Recognition of POX18 by an antibody Fv

The target is the oleate-induced peroxisomal protein POX18 of Candida maltosa: SVEVDGFNASPLFKELHEGLADKSKAEEAVKAVNAVIVITLKNKEGKEQSWVLDLKKAGTLAKVDGAAPKGDVQLILKDVDFVKLANNKVNGQKLFMNGKLKVKGNMMKATAIESVFKKLDPRPKL

The starting binder is an antibody Fv: VH: EVQLVQSGAEVKKPGESLKISCKGSGYSFSSNEYGWVRQMPGKGLEWMGIIIPYWNAARYSPSFQGQVTISADKSITTAYLQWSSLKASDTAMYYCARVDTSDGDYVGYWGQGTLVTVSS VL: DIVMTQTPLSSPVTLGQPASISCRSSQSLLDDRDGTELSWLQQRPGQPPRLLIYKVSNRFSGVPDRFSGSGAGTDFTLKISRVEAEDVGVYYCMQDDHSPFTFGGGTKVEIK

Predicted structure:
């Protein structure tokens, strides 16, 4: 499961994970992004959790058990701010400018997460 | 080869505007972060701020917020530091630096510096 | 802001002898899972800063092995095992773990 108790992002990760179960959508996302994106969130209790969005080979989303791997890009931010980003209430540029987002790795791949949410639409399709 | 080449020394009067540049070469400009560092005469180094050129998004150290503008033009692989109204206290050496976040977090590449002198 | 305190302020040293520079941060630099983001820079007279060491102990490309870094938490050290004439300059520690990035006050190494 990609859901983690205490994280507001869990329902969003669940929907993304289910969307990527469609192999056609997973292959399309891999072609469009071609990157491994690591998302590291901190919740209000100070707990950190990471997820790996593999859109370079597997077309999958997985929860990280242990230390976060190094991907092509890592996004580090608070859980609540990630929910805002995923719901298109704020963009990565504004979060960075306000000191709420740390980005490590390939900056050109950092905007891919916004594209992934648009393409996979976290709301049910069909 | 990574190179950061800065614009030349400037002699200005208080109240004048100024825009200095840092041109990068030998790498992908848009995939990195770039910082500006001030060194006042006889003093140490001060981090002024950082920009992600792909986003054209800058974040400033608190003491420099509102005092300068950091920008980039990725089409000519250039970062900028700009003052709308210079003060004598802006007399300093200014360095640009590339912040690498791919294999490690380090500030590995530095421009040669731009000396800015502001005097009556 | 994280305050970086360097000692000594000046380190006159005999050519061929070792030098040791300390840097203390006002809070622990251990909250990044990729390691501690502590760097050492060298600024030779009239030159821009040059990266020597990153992530506490990693030598940057082209840096001689006489330079080494160590430390953890709040206490860090740069050592030069055998000082050469070209090592004259000012050395800075820098943390790039927390925004804003901050530098130590510098340590001047000179030949006596």
């Amino acid at each position: 499961s990609v859901e983690v108790d205490g994280f507001n992002a869990s329902p969003l990760f669940k929907e993304l994970h289910e969307g990527l179960a469609d192999k056609s959508k997973a292959e399309e996302a891999v072609k469009a992004v071609n990157a491994v994106i690591v998302i590291t969130l901190k919740n209000k209790e100070g707990k950190e959790q990471s997820w790996v969005l593999d859109l370079k080979k597997a077309g999958t989303l997985a929860k990280v058990d242990g230390a976060a791997p190094k991907g092509d890009v890592q996004l580090i931010l608070k859980d609540v701010d990630f929910v805002k980003l995923a719901n298109n209430k704020v963009n990565g540029q504004k979060l960075f400018m306000n000191g709420k987002l740390k980005v490590k790795g390939n900056m050109m791949k950092a905007t891919a997460i916004e594209s992934v949410f648009k393409k996979l639409d976290p709301r049910p399709k069909l | 080869e990574v190179q950061l080449v800065q614009s030349g020394a400037e002699v200005k009067k208080p109240g004048e505007s100024l825009k200095i540049s840092c041109k990068g070469s030998g790498y992908s400009f848009s995939s990195n972060e770039y910082g500006w560092v001030r060194q006042m005469p006889g003093k140490g180094l001060e981090w002024m701020g950082i920009i992600i050129p792909y986003w054209n998004a800058a974040r400033y150290s608190p003491s420099f917020q509102g005092q300068v503008t950091i920008s980039a033009d990725k089409s000519i692989t250039t970062a900028y530091l700009q003052w709308s109204s210079l003060k004598a206290s802006d007399t300093a050496m200014y360095y640009c630096a590339r912040v690498d976040t791919s294999d490690g977090d380090y500030v590995g590449y530095w421009g040669q510096g731009t000396l800015v002198t502001v005097s009556s | 802001d994280i305050v970086m305190t360097q000692t000594p302020l000046s380190s006159p040293v005999t050519l061929g002898q070792p030098a040791s520079i300390s840097c203390r941060s006002s809070q622990s630099l251990l909250d990044d899972r990729d390691g501690t983001e502590l760097s050492w820079l060298q600024q030779r007279p009239g030159q821009p800063p040059r990266l020597l060491i990153y992530k506490v102990s990693n030598r940057f490309s082209g840096v001689p092995d006489r330079f080494s870094g160590s430390g953890a938490g709040t206490d860090f050290t740069l050592k030069i095992s055998r000082v050469e004439a070209e090592d004259v300059g000012v050395y800075y520690c820098m943390q790039d773990d927390h925004s804003p990035f901050t530098f130590g006050g510098g340590t001047k190494v000179e030949i006596k």

Binder residues carry the prefix VH or VL, target residues carry none, and numbering is sequential along each chain. All structures and binding effects are computed, not measured.

The site has a largely nonpolar part, formed by helical F96 and M97 and loop residues M107 and M108, which meets CDR-H1 and CDR-H2. Its charged part, including K70 on a loop and E48, K102 and K104 on strands, faces CDR-H3 and VL. The starting binder is the first running best.

The predicted affinity conferred by VH A58T with VL R33D falls far below that of the running best. VH A58 only grazes F96 and M97, while VL R33 forms a salt bridge with E48, which aspartate would be expected to repel. The variant has no reliable pose, so that explanation is tentative.

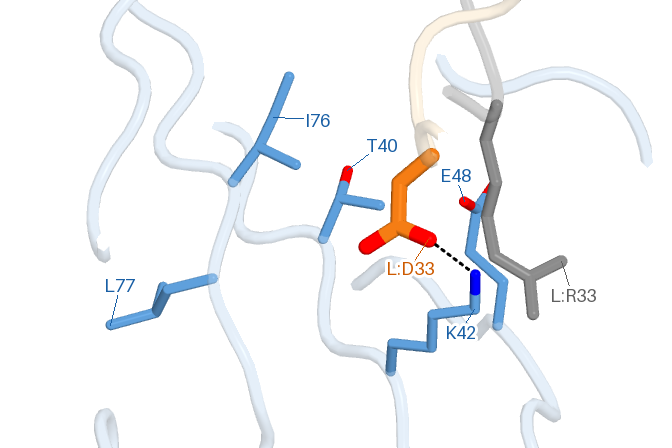
VL R33D near T40, K42 and E48, with the old binder overlaid on the new pose, the old side chain gray, the new orange and target residues blue. Each close-up shows one of several predicted models, with close polar atoms joined by dashes; the text counts only contacts that most of the models share.

Introduced into the binder, VH A58T and VH D103N severely compromise predicted affinity. The latter removes a charge lying close to K70. Both variants so far contain VH A58T and lack a dependable pose, which casts suspicion on the branched threonine without isolating it.

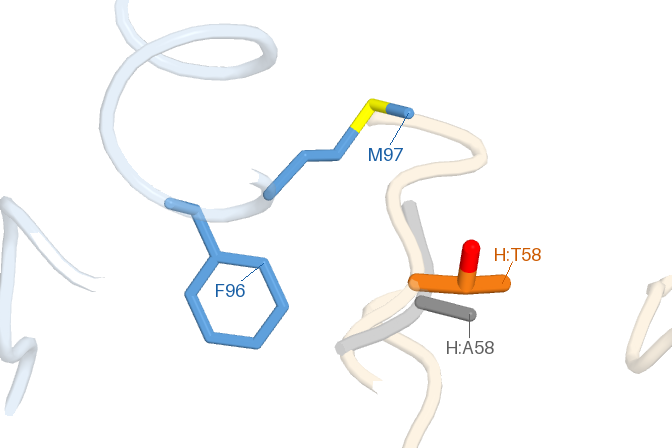
VH A58T beside F96 and M97.

With VH R59M alone, modelled binding worsens sharply. The arginine rests against F96 and donates a hydrogen bond to its backbone. Methionine offers a long side chain but no donor, a plausible reason why the pose becomes uncertain.

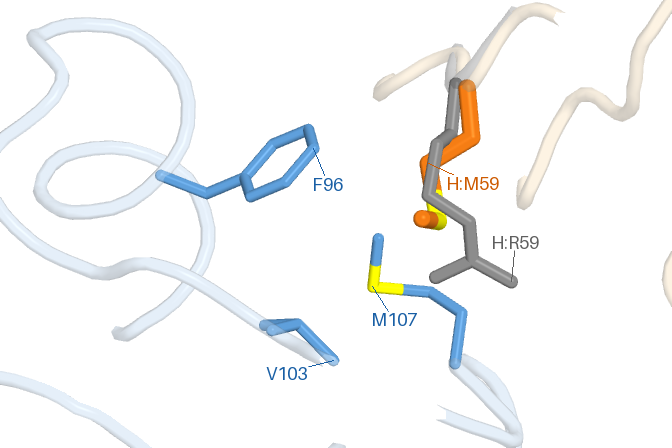
VH R59M near F96, V103 and M107, with the old binder overlaid on the new pose.

The predicted affinity conferred by VH N32Y exceeds that of the running best, and the mutation is carried forward. Both side chains merely brush M107. Elsewhere, VH S31 gains a hydrogen bond to N106 and VH D105 a salt bridge to K102, while some contacts with K104 and G105 lapse. The ring may act indirectly, by adjusting neighboring loops.

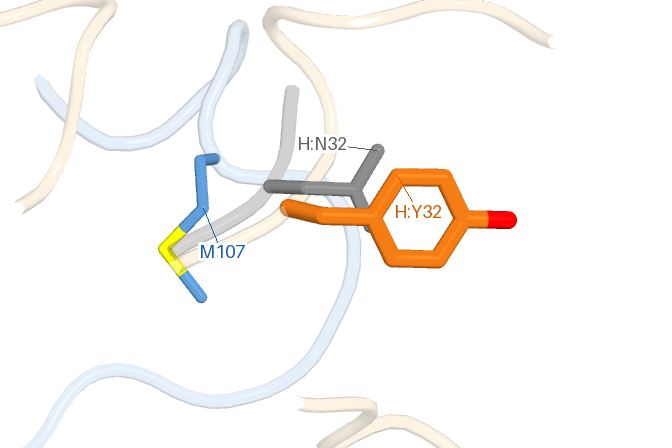
VH N32Y beside M107.

Introduced together, VH W55Y and VH S102E greatly reduce computed affinity. The tryptophan lies against G92, Q93, F96, L101, V103, A110 and T111, whereas the serine scarcely reaches K70 and G105. Tyrosine may cover that broad surface poorly, although no trustworthy pose shows this.

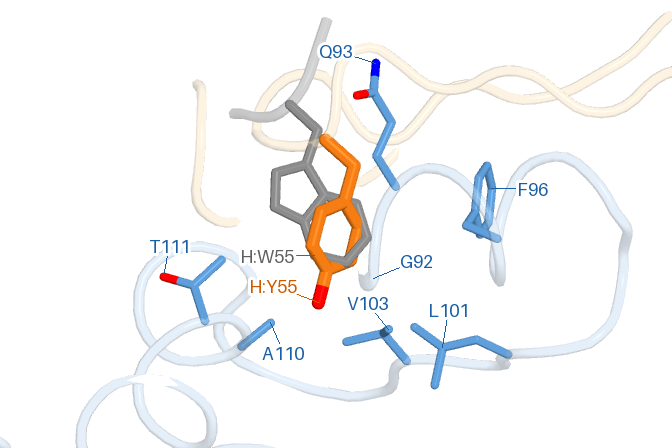
VH W55Y among Q93, F96, L101 and V103.

For VH E33I with VL D34Y, predicted binding worsens greatly. The glutamate leans on M107 and the aspartate pairs with K104. Tyrosine cannot replace that salt bridge, but the new complex is poorly defined and either mutation could be responsible.

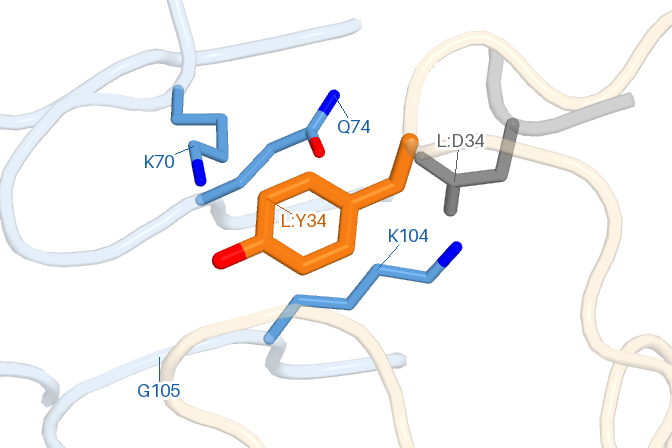
VL D34Y near K70, Q74 and K104.

The modelled affinity conferred by VH I52L with VH W55Y trails far behind that of the running best. VH I52 sits against F96 and M107, adjoining the surface the tryptophan covers. Changing both branching and ring size probably disturbs a shared nonpolar fit, and no clear pose emerges.

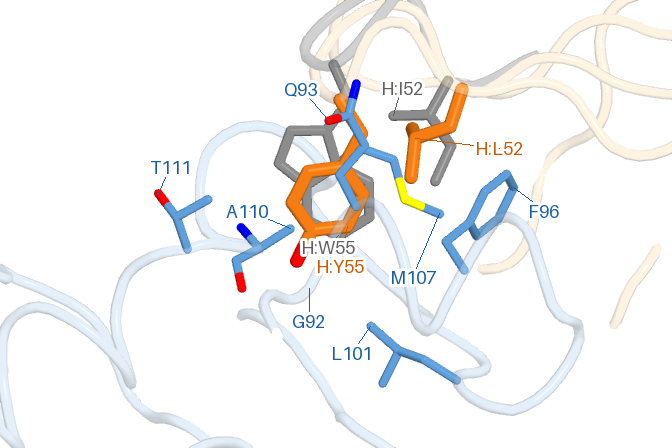
VH I52L and VH W55Y near Q93, F96 and M107.

Placed in the binder, VH S28W and VH W55K give a much poorer predicted affinity and an unreliable pose. A serine at the fringe of M108 becomes bulky, and the broad indole gives way to a flexible, charged chain that is likely costly to bury against F96.

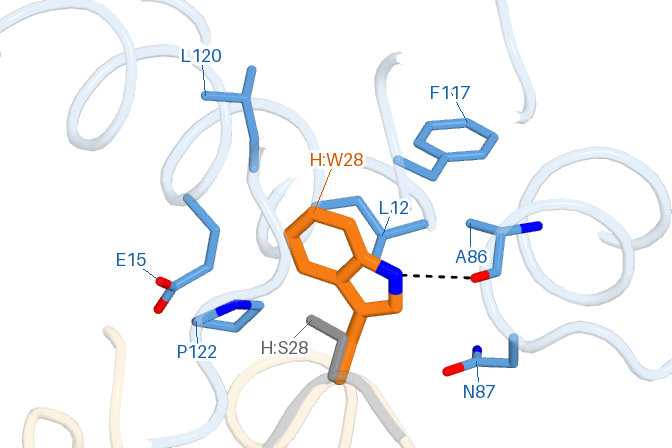
VH S28W near L12, F117 and L120, with the old binder overlaid on the new pose.

With VH W55H alone, computed binding deteriorates steeply. Histidine is aromatic but smaller and more polar than tryptophan, and the binder can no longer be placed with confidence. This variant isolates the position and suggests that the indole's reach across F96, V103 and T111 matters.

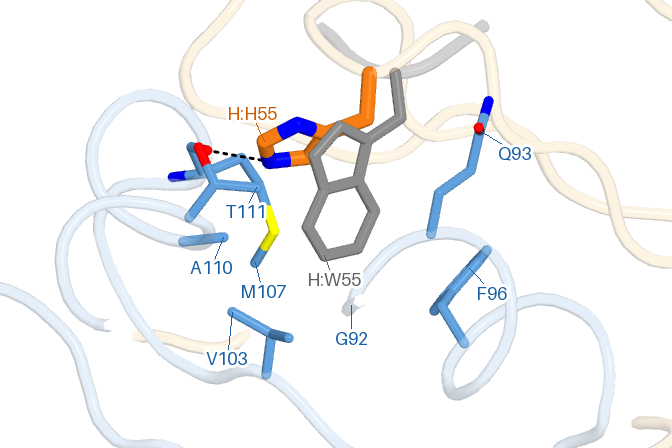
VH W55H among Q93, F96, V103 and T111.

The predicted affinity conferred by VH S31V with VH A57L is far below that of the running best. The serine hydrogen-bonds to N106 and, backbone to backbone, to M107, while the alanine fits against Q93, F96 and M97. Either larger residue could crowd the target, though the new geometry is uncertain.

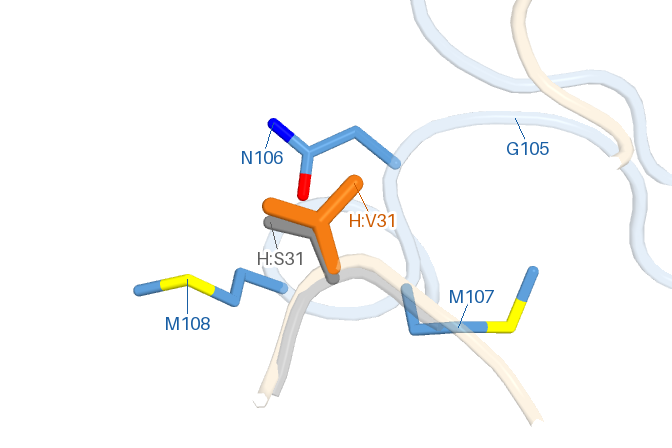
VH S31V beside N106, M107 and M108.

Introduced as a pair, VH I52T and VH D105Q badly compromise modelled affinity. Threonine offers less nonpolar surface to F96 and M107, and glutamine cannot keep the salt bridges to K102 and K104. No settled pose results, and both losses may contribute.

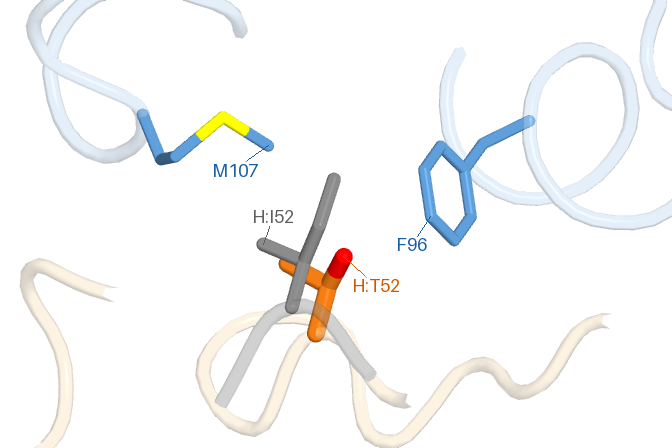
VH I52T beside F96 and M107.

For VH S31A with VL D97R, predicted binding improves greatly, making this the running best. Alanine gives up the hydrogen bond to N106 but keeps the backbone bond to M107. Arginine forfeits the aspartate's salt bridge to K102 and finds no steady partner. Elsewhere, VH T101 meets M107, VL D31 replaces VH D105 in pairing with K104, and VL R33 leaves E48 for K70. These exchanges do not clearly explain the gain, and neither mutation can be credited alone.

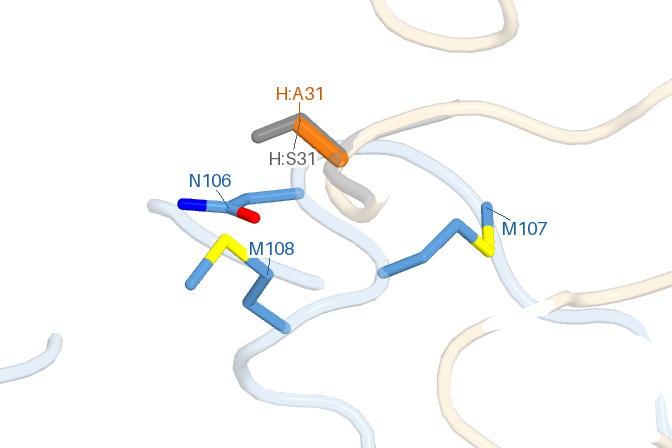
VH S31A beside N106, M107 and M108.

The computed affinity conferred by VH A57F with VL R33Q lags far behind that of the running best, and the pose is doubtful. The arginine lies along K70 and K104 and hydrogen-bonds to Q74. Phenylalanine, like leucine earlier, may be too large for the alanine's place against Q93, F96 and M97.

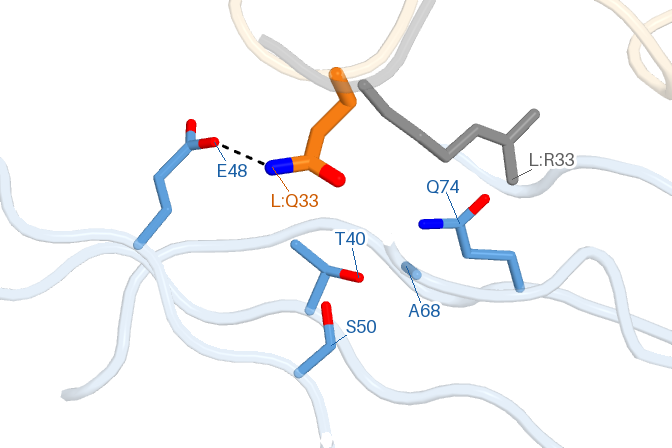
VL R33Q near T40, E48 and Q74, with the old binder overlaid on the new pose.

Introduced into the binder, VH R59Q and VL R33Y lower predicted affinity. Glutamine retains the packing and hydrogen bond at F96, consistent with a need for a donor there. Tyrosine turns to T40, E48 and I76, hydrogen-bonding to E48. Salt bridges from VH D103 to K70 and from VL D31 and VL E37 to K104 disappear, perhaps outweighing the one VH D105 regains with K104.

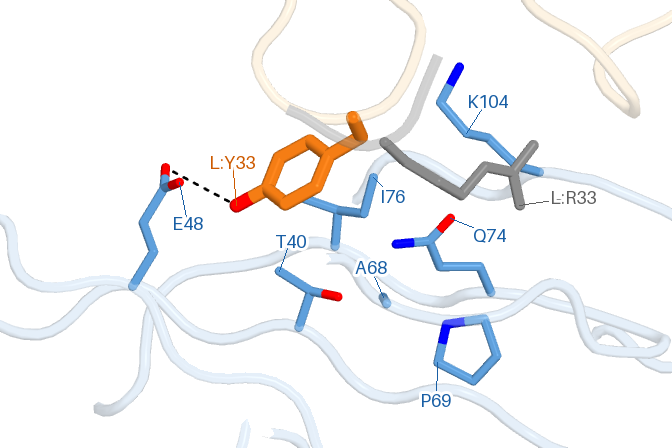
VL R33Y near T40, E48 and I76.

With VH D105Q and VL R33Q, modelled binding worsens. The salt bridge to K102 is lost, and the arginine's contacts with K70, Q74 and K104 give way to glancing ones. A defined pose survives, however, which hints that VH I52T and VH A57F contribute to the larger losses when paired with these mutations.

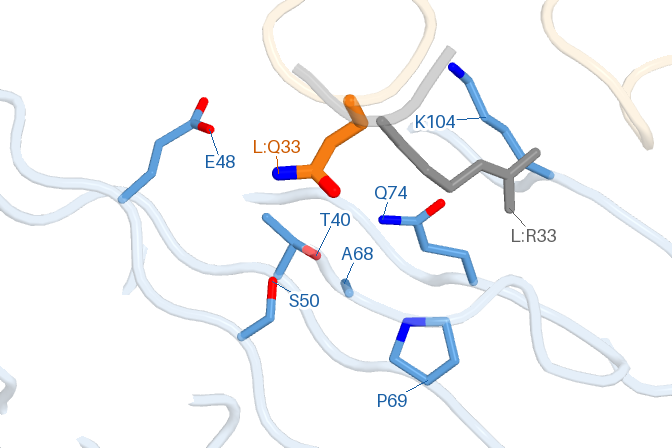
VL R33Q near E48, Q74 and K104.

The predicted affinity conferred by VH S30A with VH E33Q slightly exceeds that of the running best, and both are kept. Alanine preserves the contact with M108. Glutamine stays against M107 and adds a hydrogen bond to the V103 backbone, plausibly because its amide can donate where a carboxylate cannot. VH I52 also reaches V103, and VH R59 bonds to the L101 backbone. Each mutation's share is unknown.

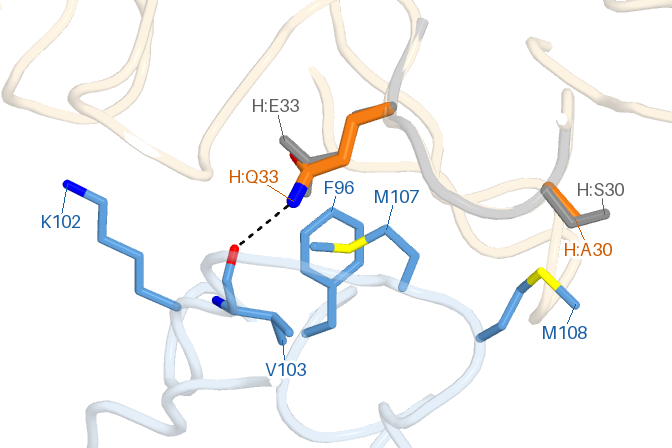
VH E33Q and VH S30A near V103, M107 and M108.

The best design overall combines VH S30A, VH S31A, VH N32Y, VH E33Q and VL D97R, and is predicted to bind far better than the start, with a confidently modelled interface: VH: EVQLVQSGAEVKKPGESLKISCKGSGYSFAAYQYGWVRQMPGKGLEWMGIIIPYWNAARYSPSFQGQVTISADKSITTAYLQWSSLKASDTAMYYCARVDTSDGDYVGYWGQGTLVTVSS VL: DIVMTQTPLSSPVTLGQPASISCRSSQSLLDDRDGTELSWLQQRPGQPPRLLIYKVSNRFSGVPDRFSGSGAGTDFTLKISRVEAEDVGVYYCMQDRHSPFTFGGGTKVEIK

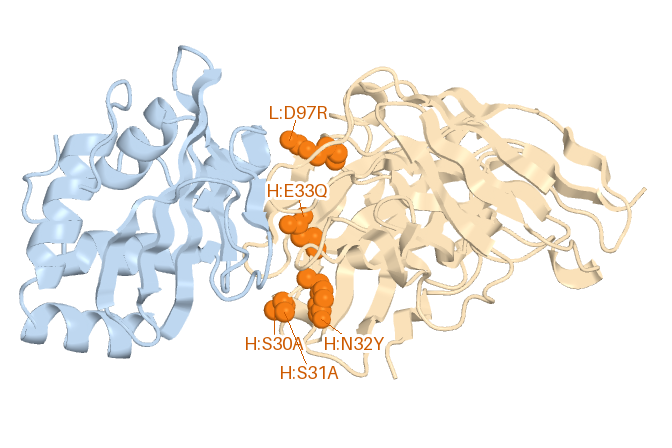
The final complex, with POX18 pale blue, the binder pale orange and side chains that differ from the start as orange spheres.

Against POX18, the predictions favor a core built around F96, with tryptophan at VH 55 and a hydrogen-bond donor, preferably arginine, at VH 59. They also favor tyrosine at VH 32, despite its scant contact. Evidence from paired mutations supports isoleucine at VH 52, alanines at VH 30, VH 31, VH 57 and VH 58, glutamine at VH 33, and arginines at VL 33 and VL 97. The target's lysines are met by acidic partners: VH D103 for K70, VH D105 for K102 and K104, and VL D31, VL D34 and VL E37 for K104. The predictions argue against shrinking the tryptophan, removing the donor to the F96 backbone and, less certainly, adding bulk against that helix or neutralizing the acids that face the lysines.